# Mutating a nanobody against a Sphingomonas FMN-binding negative transcriptional regulator

Target sequence: MHPNPAFRWIDDPALRAFISNASFAIIAIVVEGRVMTAQAPLVFDAEGNPAFHLARANPVVPHLDGGPVLATILGEHGYISPDWYGTADQVPTWNYRLVEIEGVARRLDEAGLIDQLDRLSATQEALLAPKTAWTREKMAPARFGAMTRAITGFAIEAATIRGTAKLGQNKSAAEAAGAIAGLRALGRHALAAEMETAR

Starting nanobody, numbered sequentially along the chain: QVQLQESGGGLVQPGGSLRLSCTASESGDYIASMGWYRQISGKERELVARINLIYSSIDYSDSVKGRFTITRDNTKNTVYLQMNSLKRGDTAVYYCNAIIFRNYILKHIWGQGTQVTVSS

Structure prediction before any mutation:
């Protein structure tokens, strides 16, 4: 996490909504001193635990159950030129939004895996309104069964959720406006909008 | 649960302007986005404009870009749709929409709709 308190993002409902919306995480574990990673979207289960699934052949799968895990979700991010601030003695930096989820992985049984799949599709399909949501009822039962045999589900229990929003909050209004204009000139409209909202 | 209250519809001549507002009730639900959809008679409901309240990103349909502007008043949990240079083809029922985070799931909430009629 970034050490500056000005960039700490502690609004728990916003952090959880961010996780559900952005969803795609890098999942890291340590095995015998070696860092291993996997990538998967997260969704919360009914108890509020972040949950994911991986291909059964993924090399991290045999090491996950019962072990510590760190999942990270990177949001909007980008380079900020010191020239954009319009003041002297500025340094180059990267602005970004990021969430870290730290806890203990637990393997899901079949019912838990199916619940994770259903919650993930429902959450993502909700973002596609007004389209009628896809559900697994559109799949043949045999095809769904084959898919679930090829994957393994996990929940992250006892999770601590921490956020960073480094968006130029420490700059003057004029300095931030200069950086926002620089980003918009490059077509970086999403990051520019986040800097505007953070003020 | 969140309820949405819309206002501002009506009858206007081509080239005119209207401003819609939508206020989300206080409830305890986290609101992840707010926006406007419309249903033109005989067609499916379509996106007009939406603000993602987590990232502050804004989406417009191509048919309204440059003519419509969505804004938010954070202090009142309200979004506005400024509709300029209205055309007869903008005649529709306009629905406020919110995506809320409830019971760890994102869900849509819809307003009752307000009629906008562009006619001479």
């Amino acid at each position: 996490m970034h050490p500056n308190p000005a960039f700490r993002w502690i609004d728990d409902p916003a952090l959880r909504a961010f996780i559900s919306n952005a969803s795609f995480a890098i999942i890291a574990i340590v095995v015998e001193g070696r860092v291993m990673t996997a990538q998967a979207p997260l969704v919360f289960d009914a108890e509020g635990n972040p949950a994911f699934h991986l291909a059964r052949a993924n090399p991290v799968v045999p090491h996950l159950d019962g072990g510590p895990v760190l999942a990270t979700i990177l949001g909007e991010h980008g380079y900020i030129s010191p020239d954009w601030y319009g003041t002297a003695d500025q340094v180059p930096t990267w602005n970004y939004r990021l969430v870290e989820i730290e806890g203990v992985a637990r393997r899901l049984d079949e019912a838990g895996l199916i619940d994770q799949l259903d919650r993930l599709s429902a959450t993502q399909e909700a973002l596609l309104a007004p389209k009628t949501a896809w559900t697994r009822e559109k799949m043949a039962p045999a095809r769904f069964g084959a898919m679930t045999r090829a994957i393994t589900g996990f929940a992250i229990e006892a999770a601590t959720i921490r956020g960073t929003a480094k968006l130029g909050q420490n700059k003057s209004a004029a300095e931030a406006a200069g950086a926002i204009a620089g980003l918009r000139a490059l077509g970086r409209h999403a990051l520019a909008a986040e800097m505007e909202t953070a003020r | 649960q969140v309820q949405l209250q819309e206002s501002g519809g009506g009858l206007v001549q081509p080239g005119g302007s209207l401003r819609l507002s939508c206020t989300a009730s206080e409830s305890g639900d986290y609101i992840a986005s707010m926006g406007w959809y419309r249903q033109i008679s005989g067609k499916e409901r379509e996106l007009v404009a939406r603000i993602n309240l987590i990232y502050s990103s804004i989406d417009y349909s191509d048919s309204v870009k440059g003519r419509f502007t969505i804004t938010r008043d954070n202090t009142k949990n309200t979004v506005y749709l400024q509709m300029n240079s209205l055309k007869r083809g903008d005649t529709a029922v306009y629905y406020c929409n919110a995506i809320i985070f409830r019971n760890y799931i994102l869900k849509h909430i819809w307003g009752q709709g307000t009629q906008v009629t562009v006619s001479s």

Every structure and binding outcome here was computed, and none was measured.

## Round 1: Tyr104 to Asn

According to the prediction, Tyr104 to Asn made the binder no better or worse at holding the target. The CDR3 tyrosine had rested against the target's Phe44 and Gly48. The asparagine variant could not be placed reliably, so its contacts could not explain the tie. The working design kept tyrosine.

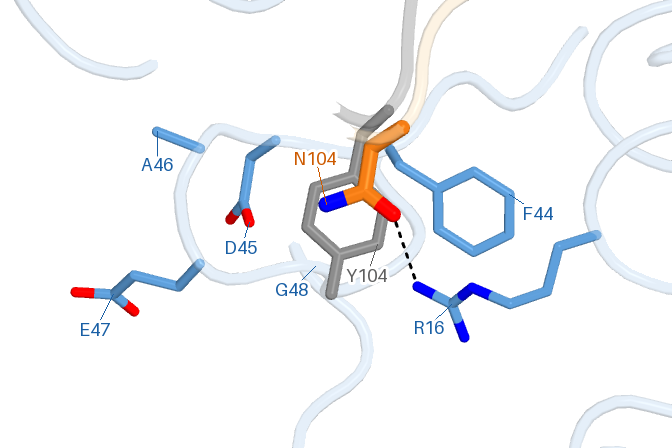
Tyr104 to Asn near Phe44 and Gly48, with the old side chain gray, the new one orange and target residues blue. Dashes in these pictures mark polar contacts in a single prediction; the description keeps to bonds found in a majority of the models.

## Round 2: Ile54 to Val

With Ile54 to Val introduced, predicted affinity held steady. This CDR2 position lay against the target's helical Ala17 and Phe18. Valine, smaller but likewise branched at the beta carbon, preserved those contacts and also touched Asn21. Isoleucine stayed.

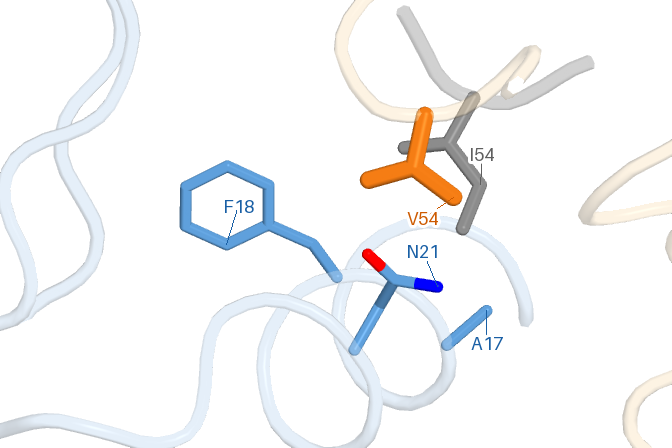
Ile54 to Val beside the target's Ala17, Phe18 and Asn21.

## Round 3: Tyr30 to Pro

Tyr30 to Pro weakened the predicted interaction and was dropped. The CDR1 tyrosine had covered the target's Pro13, Ala14 and Ala17, small nonpolar residues suited to a flat ring. The variant's placement was uncertain, but proline may have both removed that cover and constrained the loop.

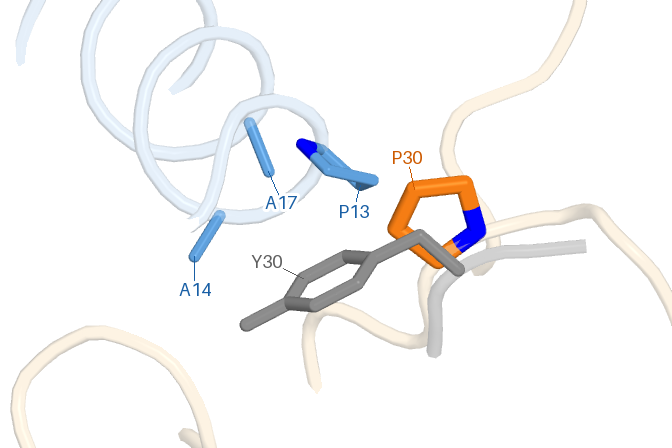
Tyr30 to Pro, overlaid on the earlier pose, near the target's Pro13, Ala14 and Ala17.

## Round 4: Leu106 to Ser

Against the working design, Leu106 to Ser was predicted to give a poorer binder. The CDR3 leucine had bridged helices of the target, touching Ser20 on one side and Thr123 and Leu127 on the other. No dependable binding geometry emerged for serine, which was probably too small and polar for that space. Leucine remained.

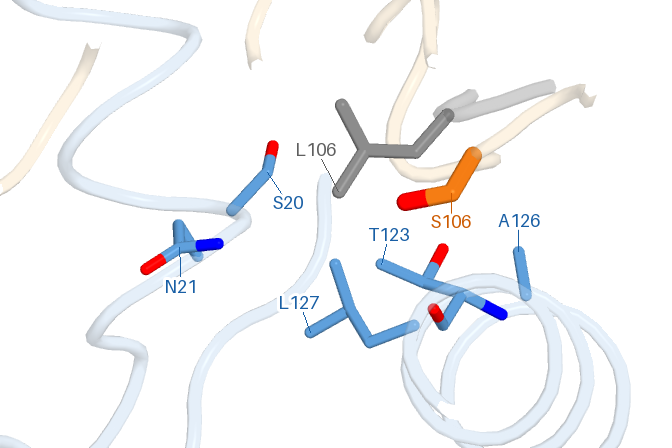
Leu106 to Ser, overlaid on the earlier pose, among the target's Ser20, Thr123 and Leu127.

## Round 5: Ile105 to Arg

For the Ile105 to Arg variant, modelled binding deteriorated. The CDR3 isoleucine had only grazed the target's Arg119 and Thr123. A new positive charge near Arg119 could have been repelled, although the modelled complex was too uncertain to confirm this. The mutation was discarded.

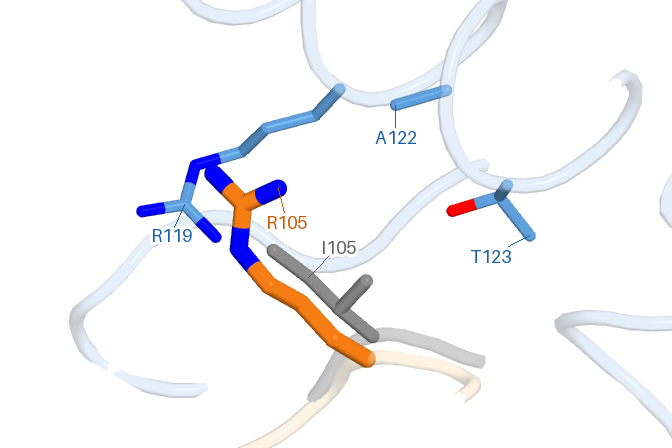
Ile105 to Arg near the target's Arg119 and Thr123.

## Round 6: Tyr55 to Val

According to the prediction, Tyr55 to Val made the binder better at holding the target. The CDR2 tyrosine had touched the target's Phe18 and Glu194. Valine kept both and added Arg97, on a strand, suggesting that a compact side chain settled more closely into the site. Val55 entered the working design.

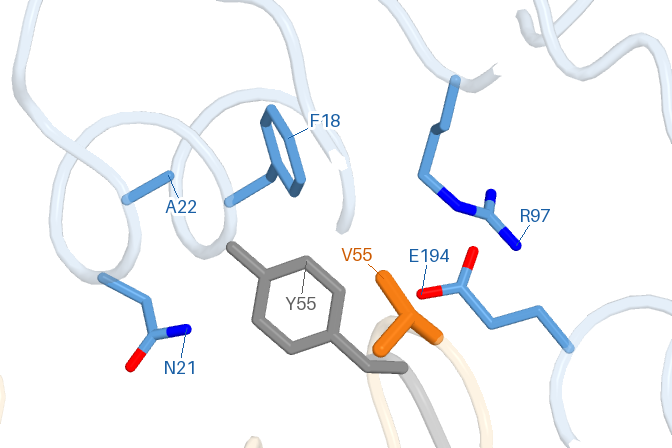
Tyr55 to Val among the target's Phe18, Arg97 and Glu194.

## Round 7: Ile54 to Leu

With Ile54 to Leu introduced, predicted affinity fell sharply. In the working design, isoleucine now met the target's Ala17, Phe18 and Asn21, whereas the leucine variant had no reliable placement. Since valine had been tolerated earlier, beta branching seemed to matter more than size. Isoleucine was retained.

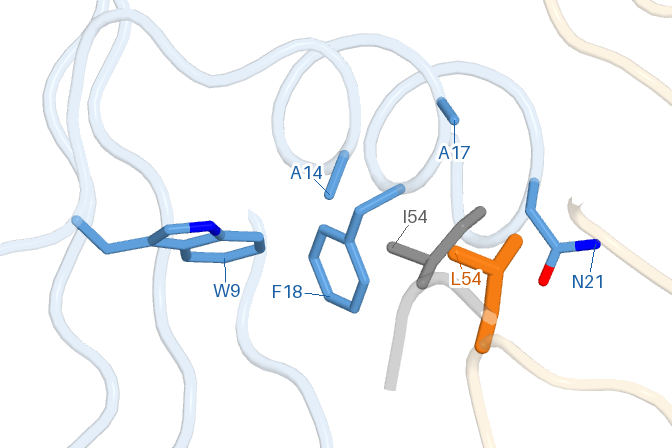
Ile54 to Leu near the target's Ala17, Phe18 and Asn21.

## Round 8: Leu106 to Gly

Leu106 to Gly greatly weakened the predicted interaction and was rejected. It removed the side chain lying between the target's Ser20, Thr123 and Leu127, and the binding geometry became uncertain. As with serine, lost nonpolar bulk was a likely cause, perhaps compounded by a more flexible loop.

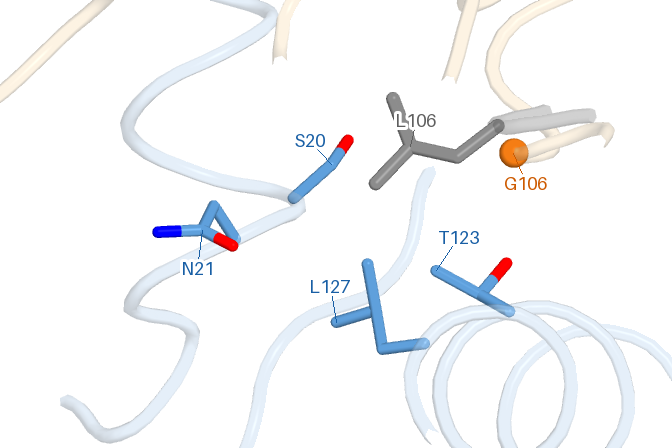
Leu106 to Gly among the target's Ser20, Thr123 and Leu127.

## Round 9: His108 to Asn

Against the working design, His108 to Asn was predicted to give a far better binder, and it was carried forward. The CDR3 histidine had touched the target's Ala126 and Ala129 and hydrogen bonded to the Ala126 backbone. Asparagine gave up Ala129 but kept the contact and bond with Ala126.

Nearby, the binder's Leu106 gained a contact with the target's Asn21 and a backbone hydrogen bond to Thr123. The smaller amide may have let the loop seat more snugly.

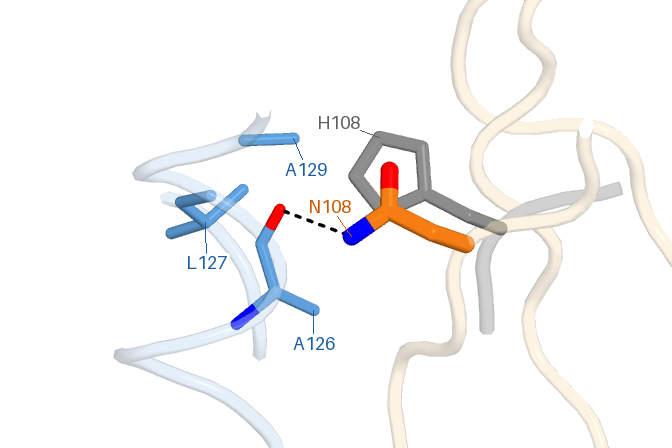
His108 to Asn beside the target's Ala126 and Ala129.

## Round 10: Ile105 to Leu

For the Ile105 to Leu variant, modelled binding persisted unchanged. Both side chains leaned on the target's Arg119, so this position appeared indifferent to branching. Elsewhere, the binder's Ile54 lost a contact with the target's Trp9, at no evident cost. The working design kept Ile105.

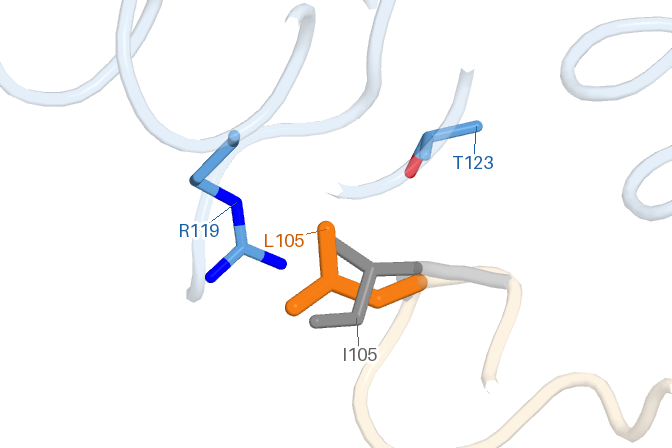
Ile105 to Leu beside the target's Arg119 and Thr123.

## Round 11: Asn108 to Asp

According to the prediction, Asn108 to Asp made the binder worse at holding the target. Aspartate touched the target's Ala129 but lost the contact and hydrogen bond with Ala126. Histidine and asparagine can donate a hydrogen bond to a backbone carbonyl and charged aspartate cannot, which probably explained the loss. Asparagine stayed.

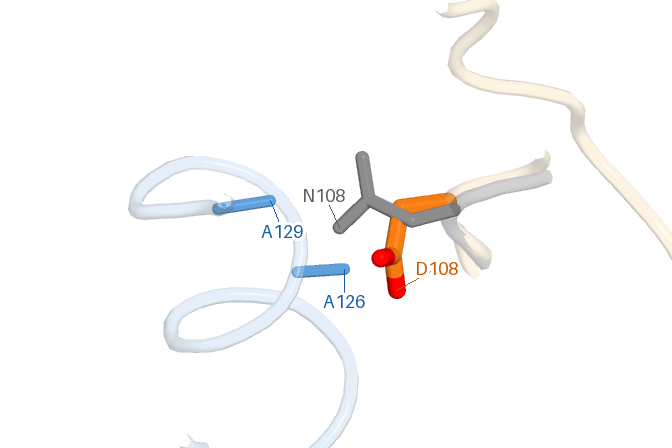
Asn108 to Asp near the target's Ala126 and Ala129.

## Round 12: Ser57 to Ala

With Ser57 to Ala introduced, predicted affinity stayed about level. The CDR2 serine had merely brushed the target's Ala193, and alanine made no consistent contact, so the hydroxyl seemed dispensable. The neighboring Ser56 gained a hydrogen bond to the target's Thr197 without evident benefit. The mutation was not kept.

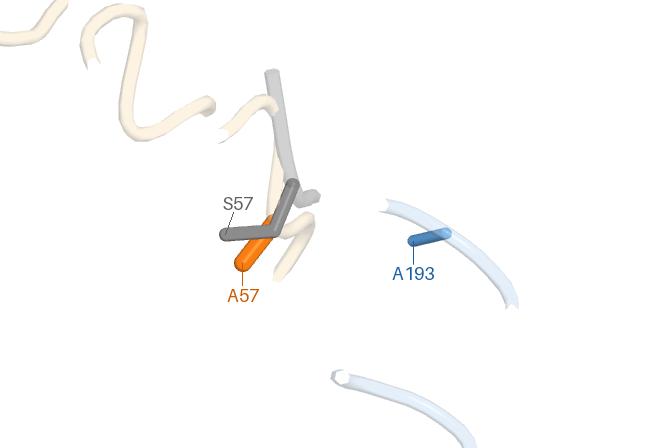
Ser57 to Ala near the target's Ala193.

## Round 13: Tyr104 to Phe

Tyr104 to Phe left the predicted interaction essentially alone. Both rings lay against the target's Phe44 and the loop of Ala46, Glu47 and Gly48, implying that the hydroxyl contributed little. The bond from the binder's Ser56 to Thr197 appeared here too. Tyrosine remained.

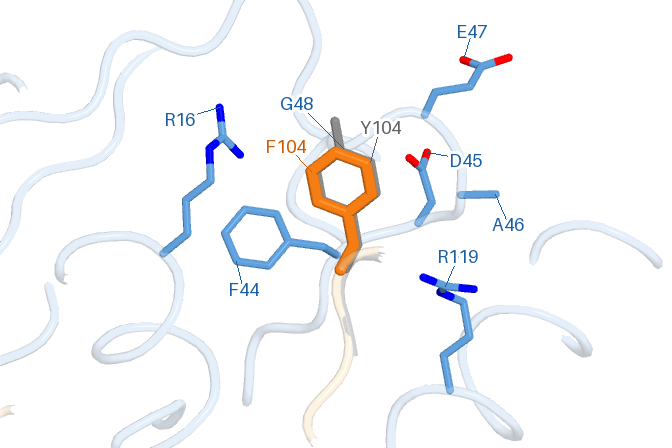
Tyr104 to Phe against the target's Phe44, Ala46, Glu47 and Gly48.

## Round 14: Ser33 to Leu

Against the working design, Ser33 to Leu was predicted to give a better binder, and it was adopted. The CDR1 serine had made no lasting contact, while leucine just reached the target's Asn21 and Leu127. The binder's Arg50 gained a hydrogen bond to the Leu127 backbone and Ser56 gained one to Thr197, although Leu106 lost touch with Asn21.

Leucine's own contacts were light, so the benefit may have been partly indirect. The Ser56 bond was an unlikely sole cause, having also appeared in neutral rounds.

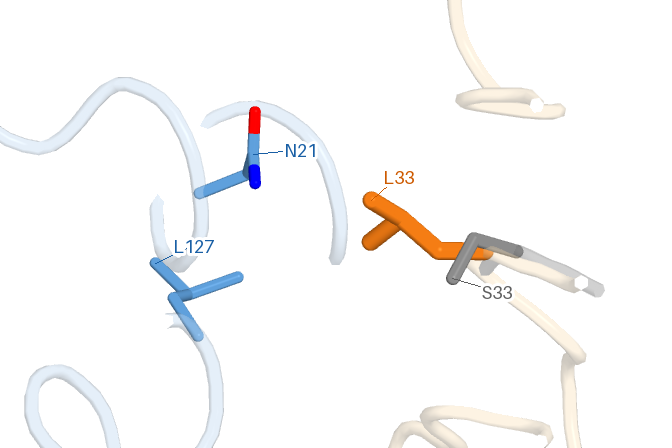
Ser33 to Leu near the target's Asn21 and Leu127.

## Round 15: Leu106 to Tyr

For the Leu106 to Tyr variant, modelled binding was about unchanged. Tyrosine kept leucine's contacts with the target's Ser20, Thr123 and Leu127, added Asn21, and hydrogen bonded to the backbone of Ala17 and Asn21. However, the binder's backbone bond to Thr123 disappeared, and its Tyr104 lost Ala46 and Glu47. Gains and losses apparently cancelled, and leucine stayed.

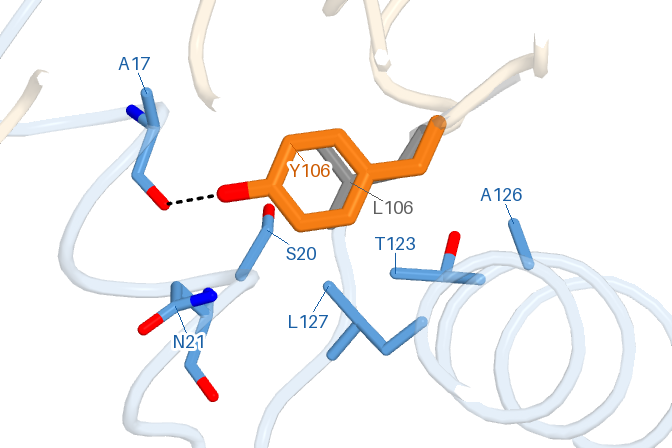
Leu106 to Tyr among the target's Ala17, Ser20, Asn21, Thr123 and Leu127.

## Round 16: Leu106 to Gln

According to the prediction, Leu106 to Gln made the binder far worse at holding the target, and it was discarded. Glutamine still touched the target's Thr123 but lost Ser20, Leu127 and the backbone hydrogen bond. The binder's Tyr104 again lost Ala46 and Glu47. Glutamine is close to leucine in size, so the site seemed to require nonpolar surface as well as bulk.

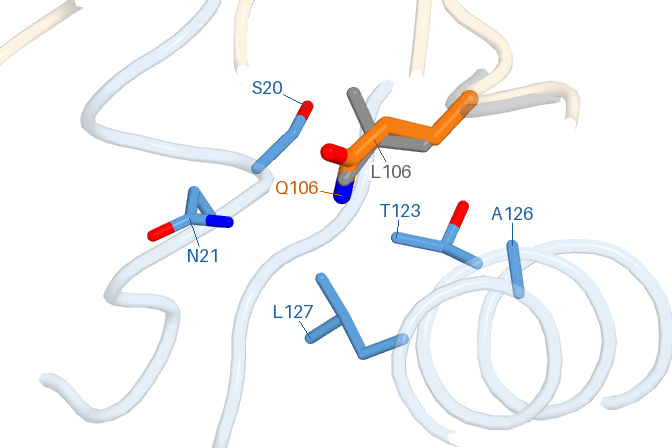
Leu106 to Gln near the target's Ser20, Thr123 and Leu127.

## The final design

The best design combined Tyr55 to Val, His108 to Asn and Ser33 to Leu. It was predicted to bind far better than the starting nanobody, with a confidently modelled interface.

Final sequence: QVQLQESGGGLVQPGGSLRLSCTASESGDYIALMGWYRQISGKERELVARINLIVSSIDYSDSVKGRFTITRDNTKNTVYLQMNSLKRGDTAVYYCNAIIFRNYILKNIWGQGTQVTVSS

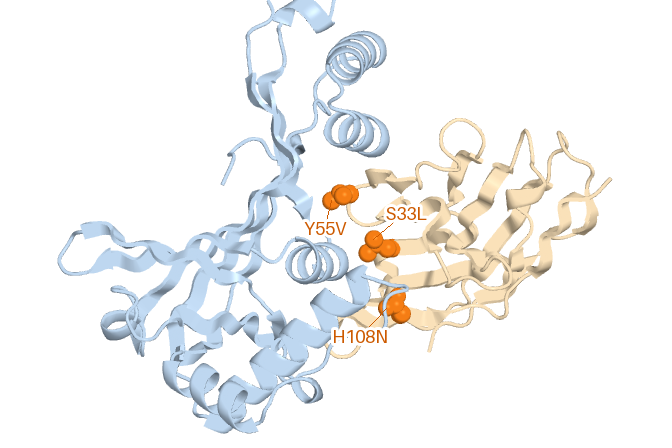
The final complex, with the target pale blue, the binder pale orange and the mutated side chains as orange spheres.

## What this target wants from a binder

In CDR3, the predictions favored a large, mostly nonpolar residue at 106, leucine or tyrosine, spanning the target's Ser20, Thr123 and Leu127. At 108 they favored a small, neutral hydrogen bond donor facing the Ala126 backbone. Either isoleucine or leucine suited 105, and 104 tolerated both mutations tried.

In CDR2, they favored a beta-branched hydrophobic residue at 54 and compact valine at 55, both against the target's Phe18. In CDR1, they favored tyrosine at 30, over Pro13, Ala14 and Ala17, and leucine at 33. The binder's Ile99 and Phe101, and framework residues Tyr37, Arg45 and Trp110 near the target's Pro130, also contributed contacts but were never varied.

The predictions argued against proline at 30, leucine at 54, arginine at 105, aspartate at 108, and serine, glycine or glutamine at 106.